# Shaping a Minibinder Against a Flavin Reductase-Like Domain

The target is an NADPH-dependent FMN reductase-like domain-containing protein from Bacillota; proteins of this family typically use NADPH to reduce flavin. The binder is a 67-residue minibinder. Structures and binding effects alike come from a structure prediction model's assessment of the interface, and none has been measured.

Target sequence: MSNERYFAIMASHRKNKNTDTALMKYIEKLEKEGAYVEKVNLLDYDIKICTSCYYCSRNFKKCVIKDDMNFFYEKFEEYDNFIFATPVFFNNLSTLGKIMVDRSQMVYAANTFFSKNFKNNKERGKAVIISTAGAPFYEDQFTGVESTLKLFFNNLNADVVNHIRISNTDSN

Starting binder sequence: NRTIEIDLAALRALAAEAKSGDGSRRARRRRRRLARRAVTNMTEDDLEFLEMLGFDVDSEMIRLLLN

Folding the sequences together gives this model.
């Protein structure tokens, strides 16, 4: 039986399409196993781009930008386990996904430039990636997504334990 | 770290081929080819996910997909 709690991020610009549907079905699987899942859609949040100001390299757990990214910083501390669902664009995340990931520079800085960590969870968490691509499978189609998100989740003290790669979603 | 690859078009084609009921040698070879294209690195834990995606996973399909 699972008592695990997951924070799930849907990074598509469109609700109820391939990416969102795959995520919702995976969440149903986890909930049947006893997990709790909080799901959010990135398109519902106003997150500005990182400006490379490096304020977070000098100020522990602070970004100068006052926007909805603060909600995500709180969730990153609250949860140990994560799900990230994204459509594939050019072998990588959606624009919305990449904007949010870039703003996690604050999390990286907190772990890197201070004698402390962004979060103090005892055990590494788990992360699941769900990626959907319209085109048939080709080499490297999903590698940018995985490479990018492994770094992102490592900064949240989580290991990517599963990557579900769904290709050819435009057929039929 | 485990990676599961699903070709959605091949999986749909396999499901349609299974519904035909054709037991011929040619049909069986076609289903094996489709199964090899449809998924990679699938385990029994993943079958529940496929069923929730709307695919009817009978015992023959299980054998083909878990190979």
């Amino acid at each position: 039986m699972s008592n695990e709690r997951y924070f799930a991020i849907m990074a598509s610009h469109r609700k109820n399409k391939n990416t969102d549907t795959a995520l919702m079905k995976y969440i149903e699987k986890l909930e049947k196993e006893g997990a709790y899942v909080e799901k959010v859609n990135l398109l519902d949040y106003d997150i500005k781009i990182c400006t490379s100001c490096y304020y977070c390299s000098r100020n522990f757990k602070k970004c100068v930008i006052k926007d909805d990214m603060n909600f995500f910083y709180e969730k990153f501390e609250e949860y140990d386990n994560f799900i990230f669902a994204t459509p594939v664009f050019f072998n990588n995340l959606s624009t919305l996904g990449k904007i949010m990931v870039d703003r996690s520079q604050m999390v990286y800085a907190a772990n890197t430039f201070f004698s402390k960590n962004f979060k103090n969870n005892k055990e590494r968490g788990k992360a699941v990636i769900i990626s959907t691509a319209g085109a048939p499978f080709y080499e490297d189609q999903f590698t940018g997504v995985e490479s990018t998100l492994k770094l992102f989740f490592n900064n949240l003290n989580a290991d990517v334990v599963n990557h579900i790669r769904i290709s050819n979603t435009d057929s039929n | 770290n485990r990676t599961i690859e699903i070709d959605l078009a091949a999986l749909r084609a396999l499901a349609a081929e299974a519904k035909s009921g054709d037991g011929s040698r040619r049909a069986r070879r076609r289903r094996r080819r489709l199964a090899r294209r449809a998924v990679t690195n699938m385990t029994e834990d993943d079958l529940e996910f496929l069923e929730m995606l709307g695919f009817d996973v009978d015992s023959e399909m299980i054998r083909l997909l878990l190979n």

The target site has two parts. One is a strand running from Val160 to Ser167, continuing into a loop that includes Asn168, Thr169 and Ser171. The other is a helical surface rich in charge, with Lys25, Lys29 and Lys32 alongside Glu28 and Glu33. The binder lays its first strand, residues 2 to 7, beside the target strand, with backbone hydrogen bonds from its Arg2, Ile4 and Ile6. Its first helix follows near the loop, and its third helix rests on the charged helical surface. Each step below is compared with the running best, which changes only when a substitution set is carried forward.

## Step 1: D7Y and F49I

Two substitutions come together. Binder Asp7, at the end of the strand, hydrogen-bonds to target Asn168. Binder Phe49, on the third helix, covers target Lys25, Tyr26 and Ile164. The pair is predicted to impair binding, and the starting design stays the running best. The model finds no dependable placement for either new side chain. One possible reason is that isoleucine lacks the flat aromatic ring that phenylalanine offers Tyr26, but the two effects cannot be separated.

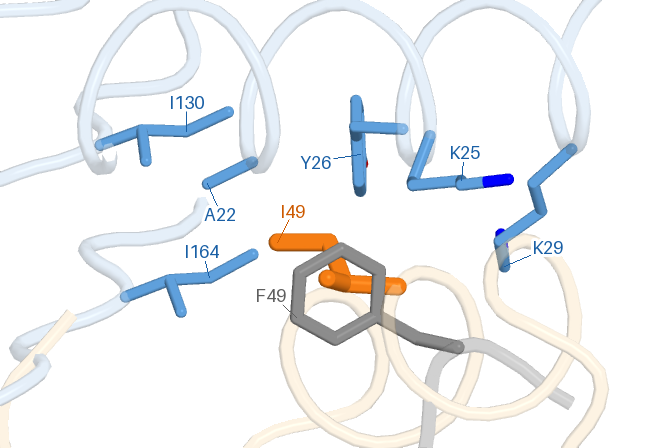
Close-up of F49I laid onto the earlier design's pose, with the old side chain in gray, the new one in orange and target residues including Lys25, Tyr26 and Ile164 in blue. In every panel, a dashed line is a polar contact in that particular model; the text follows the consensus of the predictions, so the two can differ.

## Step 2: A9L

Binder Ala9, early in the first helix, makes a small contact with target Asn168. Leucine puts a larger greasy side chain there. The calculation neither favors nor disfavors the change, and it is not carried forward. Leu9 touches Asn168 and also Ser171, while binder Arg12 gains hydrogen bonds to Ser171 and Asn172. The added contact is probably worth little because both neighbors of Leu9 are polar.

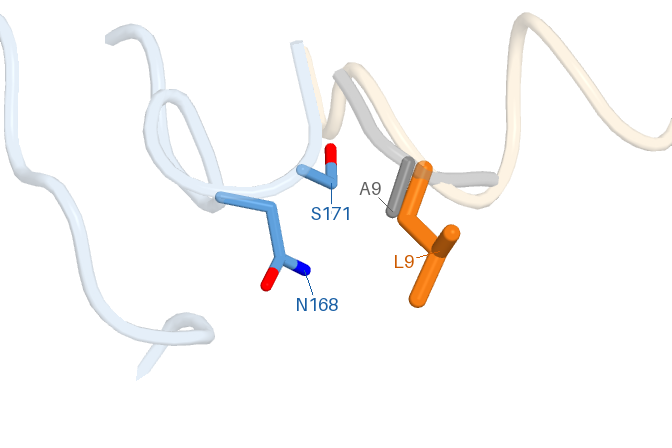
Close-up of A9L beside target Asn168 and Ser171.

## Step 3: I6R and E48K

Binder Ile6 sits mid-strand, pairing through its backbone with target Arg165 and Ser167 while its side chain lies on Ile166. Binder Glu48, on the third helix, is near target Glu33, a like charge. Both become positively charged. The double variant is expected to be a weaker binder, so the running best is unchanged. Neither new residue is placed with confidence. Arginine at position 6 probably gives up greasy contact with Ile166; what lysine does at 48 cannot be told apart from this.

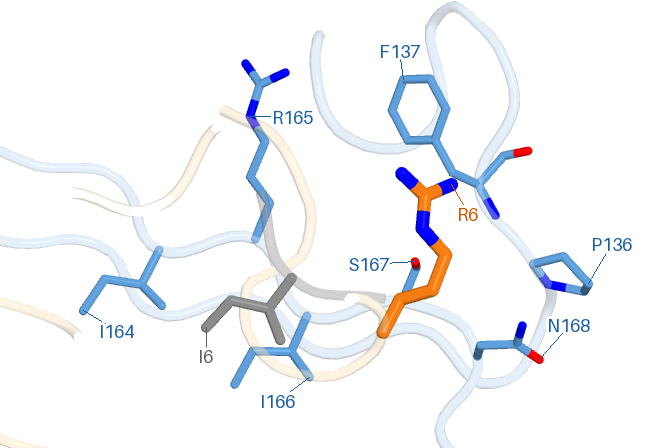
Close-up of I6R laid onto the earlier design's pose, near target Arg165, Ile166 and Ser167.

## Step 4: I4Q

Binder Ile4 is another strand residue, its backbone hydrogen-bonded to target His163 and Arg165. Glutamine replaces its greasy side chain with a polar one. This substitution, tested alone, is disfavored by the calculation and is set aside. The model gives no trustworthy position for Gln4. A likely reason is that a polar side chain is a poor match for nearby target Ile164.

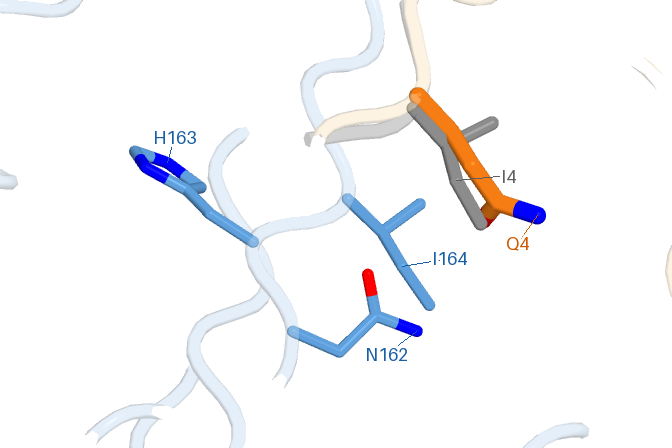
Close-up of I4Q near target Asn162, His163 and Ile164.

## Step 5: I6E and F49L

Here binder Ile6, which covers target Ile166, becomes glutamate, and binder Phe49, which covers Lys25, Tyr26 and Ile164, becomes leucine. Binding is predicted to suffer, and neither change is kept. Both new side chains lack a reliable pose. Placing a negative charge against Ile166 is a plausible cause, though the loss of the aromatic ring at 49 may contribute.

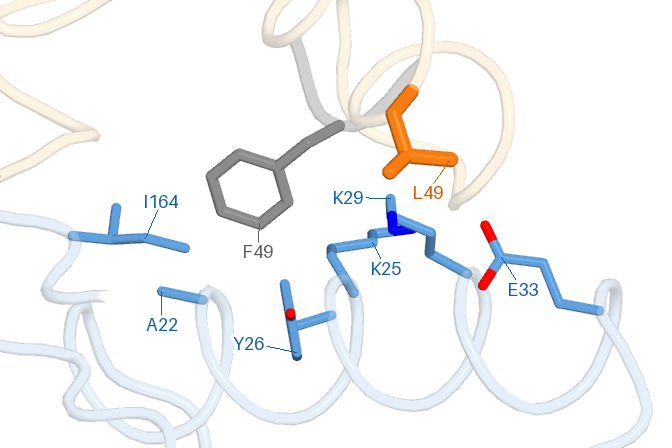
Close-up of F49L laid onto the earlier design's pose, near target Lys25, Tyr26 and Ile164.

## Step 6: R2H

Binder Arg2 opens the strand, and its recorded contacts are backbone hydrogen bonds to target Val161 and His163. Histidine is smaller and less strongly charged. The single substitution is predicted to improve binding, so R2H is carried forward. His2 keeps the same two backbone hydrogen bonds and shows no new contact. The contacts therefore do not explain the gain.

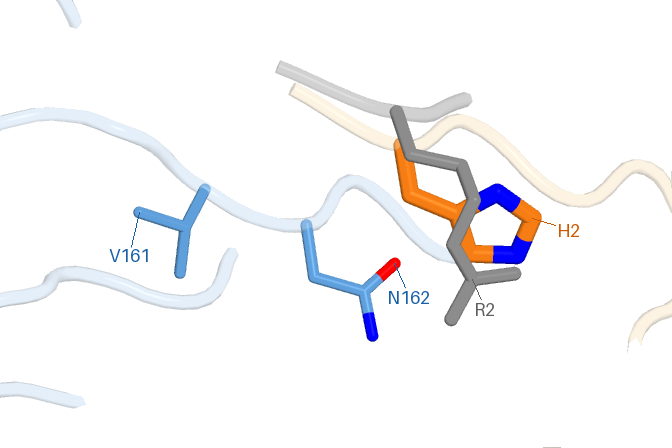
Close-up of R2H near target Val161 and Asn162.

## Step 7: I6L and D45H

Binder Ile6 becomes leucine, a side chain of similar size and greasiness but different shape. Binder Asp45, on the third helix, becomes histidine; the aspartate forms a salt bridge with target Lys29, although Glu33 is also close. The calculation strongly disfavors the pair, and the running best keeps both original residues. Neither replacement is confidently placed. Losing the negative charge facing Lys29 may matter, but the share owed to I6L is unknown.

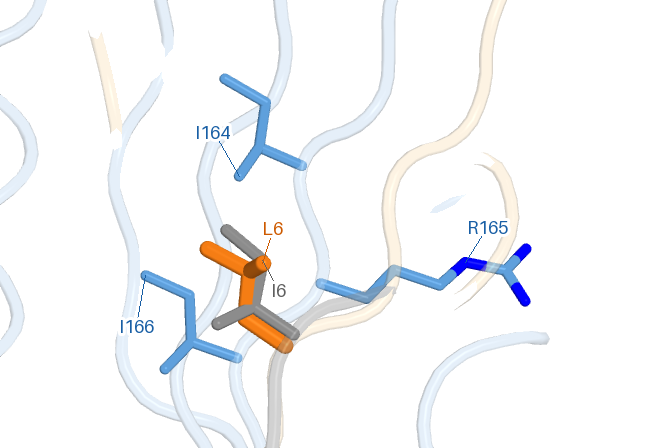
Close-up of I6L near target Ile164, Arg165 and Ile166.

## Step 8: E5V and D7N

Binder Glu5 forms a salt bridge with target Arg165 and also touches Phe137. Binder Asp7 hydrogen-bonds to target Asn168. Valine and asparagine remove both negative charges. The result is expected to be a much weaker binder, and it is not adopted. The model offers no firm pose for either residue. Loss of charge attraction to Arg165 is a reasonable suspect, but the pair leaves it unproven.

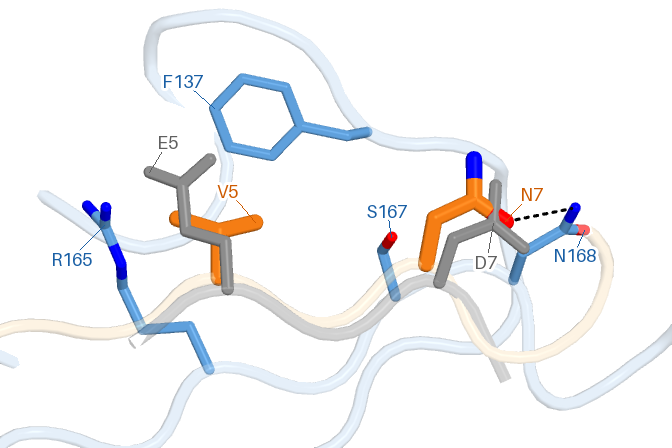
Close-up of E5V and D7N near target Phe137, Arg165, Ser167 and Asn168.

## Step 9: N1Q and I4L

In the running best, binder Asn1 only skims target Val160, Val161 and Asn162. Binder Ile4 lies on target Ile164 and pairs through its backbone with His163 and Arg165. The substitutions lengthen the first side chain and reshape the second. Together they are predicted to improve binding greatly, and both join R2H in the running best. Gln1 now hydrogen-bonds to target Glu146 and Lys150 and rests on Val160 and Val161, while Leu4 keeps the contacts of Ile4. Elsewhere, His2 touches Asn162 and Arg12 hydrogen-bonds to Asn18, but Glu5 loses its salt bridge and Leu53 its contact with Lys25. The longer reach of glutamine probably helps, though I4L may share the credit.

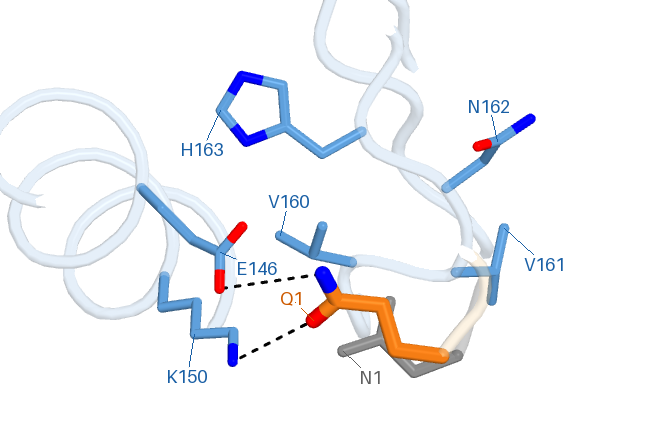
Close-up of N1Q near target Glu146, Lys150, Val160 and Val161.

## Step 10: T43R and D45S

Binder Thr43, in a loop, has no steady target contact, while binder Asp45 forms a salt bridge with target Lys29. Arginine and serine take their places. The pair is predicted to impair binding and is dropped. Arg43 merely grazes target Asn162, and Ser45 has only a faint contact with Lys29. Glu5 and Leu53 recover their lost contacts, but Arg12 loses its bond to Asn18. An uncharged serine cannot replace the salt bridge, which is a likely part of the cost.

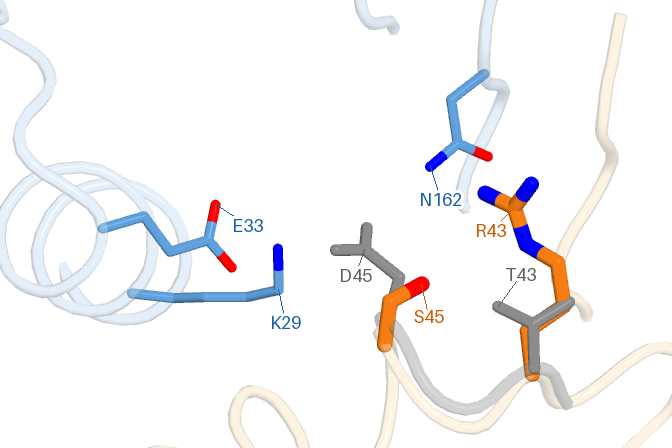
Close-up of D45S and T43R near target Lys29, Glu33 and Asn162.

## Step 11: L8M and M52L

Binder Leu8 begins the first helix, resting on target Thr169 with a backbone hydrogen bond to Ser167. Binder Met52, on the third helix, lies across target Lys25, Glu28 and Lys29. The two substitutions exchange one greasy side chain for another. The double variant is favored by the calculation, and both changes are carried forward. Met8 adds contact with Ile166, Leu52 retains the contacts of Met52, and Arg12 gains hydrogen bonds to the backbone of Thr169 and Ser171. Flexible methionine may suit the site at 8, but the two contributions are not isolated.

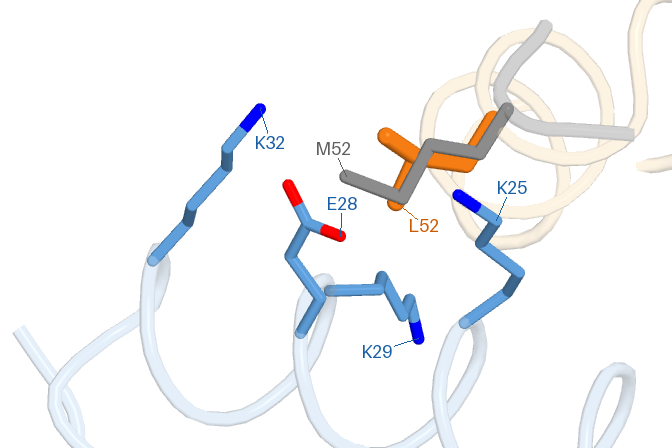
Close-up of M52L near target Lys25, Glu28, Lys29 and Lys32.

## Step 12: D7N and E48Q

Binder Asp7 both touches and hydrogen-bonds to target Asn168. Binder Glu48 now forms a salt bridge with target Lys32 and also contacts Lys29. Both acids become their neutral amides. Binding is predicted to weaken, so the acids stay. Asn7 keeps its hydrogen bond, while Gln48 keeps only the contact with Lys29. Arg12 also loses its bonds to Asn18 and Thr169. Removing negative charge near the lysines is a probable factor.

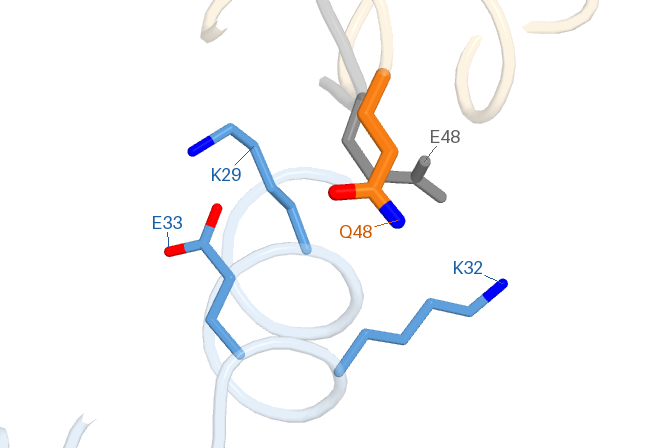
Close-up of E48Q near target Lys29, Lys32 and Glu33.

## Step 13: M8L and E48Y

Binder Met8, touching target Ile166 and Thr169, returns to leucine. Binder Glu48, salt-bridged to target Lys32, becomes tyrosine. The calculation disfavors this pair by a wide margin, and the running best stands. Leu8 preserves the contacts of Met8, and Tyr48 still covers Lys29 and Lys32, with a hydrogen bond to Lys32 in place of the salt bridge. Arg12, however, loses all three of its hydrogen bonds. The missing charge at 48 may contribute, but the contacts do not fully account for so large a drop.

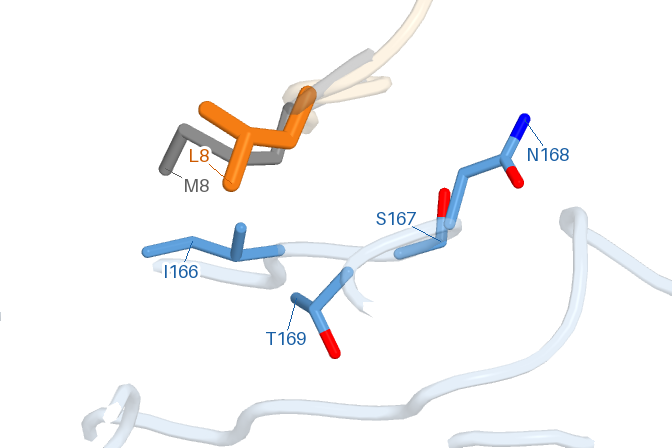
Close-up of M8L near target Ile166, Ser167, Asn168 and Thr169.

## Step 14: D7R and R12H

Binder Asp7 contacts target Asn168, and binder Arg12, on the first helix, hydrogen-bonds to the Asn18 side chain and to the backbone of Thr169 and Ser171. The pair reverses the charge at 7 and shortens the side chain at 12. It is expected to be a far weaker binder and is rejected. Neither new residue settles into a believable pose. Histidine probably cannot span the same set of partners as arginine, though D7R may be equally to blame.

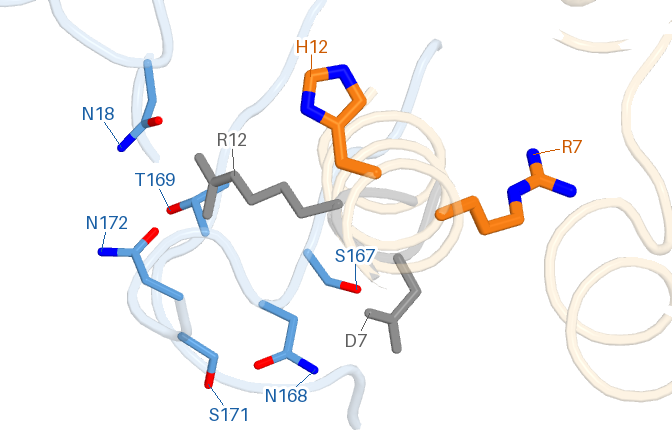
Close-up of R12H and D7R laid onto the earlier design's pose, near target Asn18, Asn168, Thr169 and Ser171.

## Step 15: T40R

Binder Thr40 lies in a loop without steady contact with the target. Arginine adds length and positive charge. Predicted binding is essentially unchanged, and the substitution is not carried forward. Arg40 finds no steady partner either, which fits the flat result.

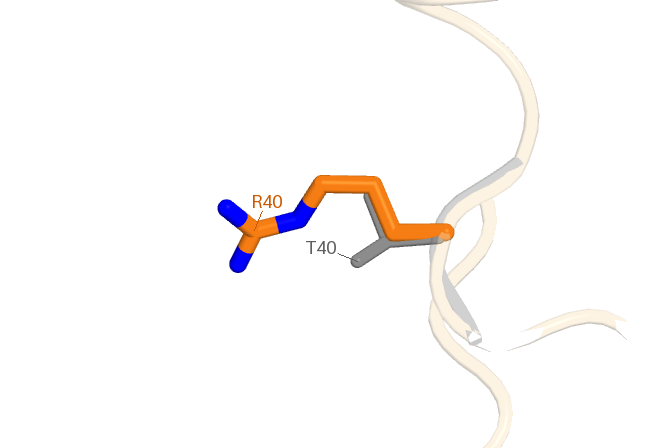
Close-up of T40R, with no target residue close enough to be drawn.

## Step 16: I6H and M8Y

Binder Ile6 and Met8 both touch target Ile166, and Met8 also reaches Thr169. Histidine and tyrosine replace them. The pair is predicted to impair binding severely, leaving the running best as it is. No confident arrangement emerges for either ring. Exchanging two greasy side chains for bulkier or more polar ones probably disturbs the contact with Ile166, but the damage cannot be divided between them.

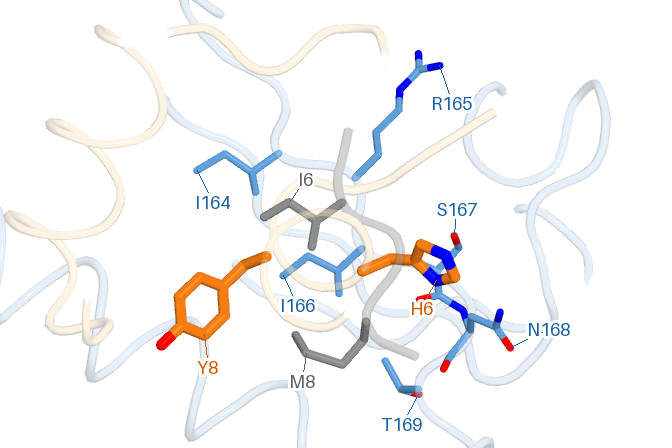
Close-up of I6H and M8Y laid onto the earlier design's pose, near target Arg165, Ile166 and Thr169.

## Step 17: L4P

Binder Leu4 rests on target Ile164 and pairs through its backbone with His163 and Arg165. Proline is introduced alone. The calculation disfavors it heavily, and Leu4 remains. Pro4 still touches Ile164 and keeps the backbone bond to Arg165, but the one to His163 disappears; Arg12 also loses its bonds to Asn18 and Thr169. Proline's reduced capacity for backbone hydrogen bonding is the likely cause.

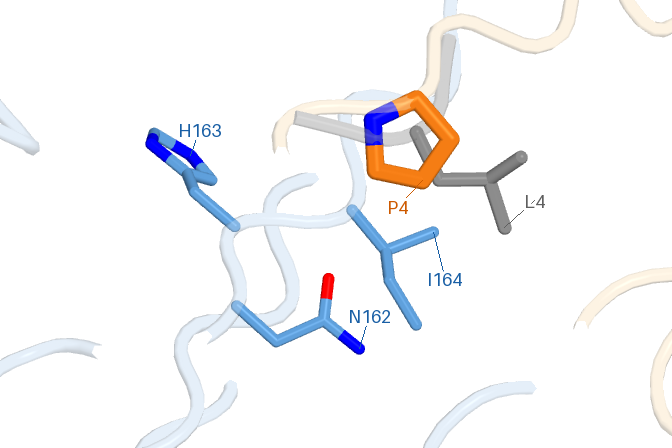
Close-up of L4P near target Asn162, His163 and Ile164.

## Step 18: L53N

Binder Leu53, on the third helix, rests against target Lys25. Asparagine is smaller and polar. This single substitution is expected to make a much weaker binder, so it is discarded. Asn53 still touches Lys25, and Leu52 gains a backbone hydrogen bond to that lysine, but Phe49 loses contact with Lys29. Less greasy surface may be part of the reason; the contacts alone do not explain the size of the loss.

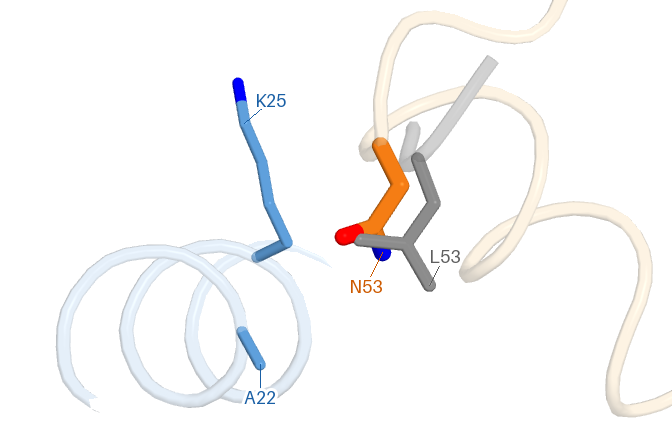
Close-up of L53N near target Ala22 and Lys25.

## The final design

The overall best is the design reached at step 11, carrying N1Q, R2H, I4L, L8M and M52L. It is predicted to bind far more strongly than the start, with a confidently modelled interface.

Final binder sequence: QHTLEIDMAALRALAAEAKSGDGSRRARRRRRRLARRAVTNMTEDDLEFLELLGFDVDSEMIRLLLN

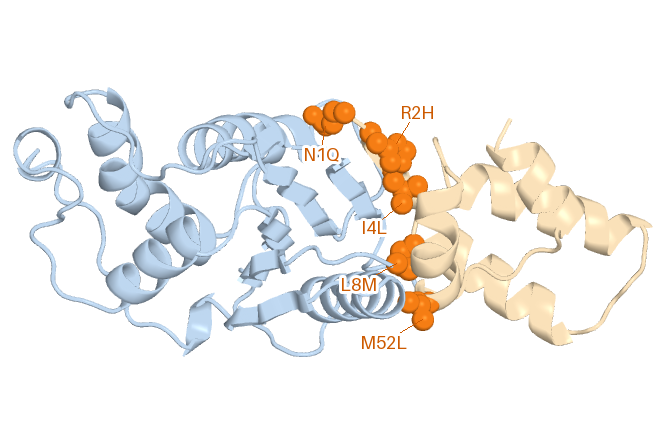
The whole final complex, with the target in pale blue, the binder in pale orange and the side chains that differ from the start as orange spheres.

## What this target wants from a binder

The predictions favor a binder strand that pairs cleanly with target residues 161 to 167. Positions 4 and 6 want greasy side chains: glutamine and proline each fail alone at 4, while leucine belongs to a favored pair. At 6, isoleucine outlasts every replacement, though each was tested with a partner. Histidine is favored at 2, for reasons the contacts do not show, and glutamine at 1 appears useful for reaching Glu146 and Lys150.

Around the loop, the predictions favor keeping Asp7 by Asn168 and Arg12 by Asn18, Thr169 and Ser171, with methionine at 8. This advice is tentative, since all these positions changed only in pairs. On the third helix, acids at 45 and 48 suit Lys29 and Lys32, and Phe49, Leu52 and Leu53 supply greasy cover around Lys25. Only the case for Leu53 rests on a single substitution.

What to avoid, on these predictions, is proline or a polar side chain at 4, charge at 6, and loss of the acids facing the lysines. Arginine at loop position 40, out of the target's reach, offers no expected gain.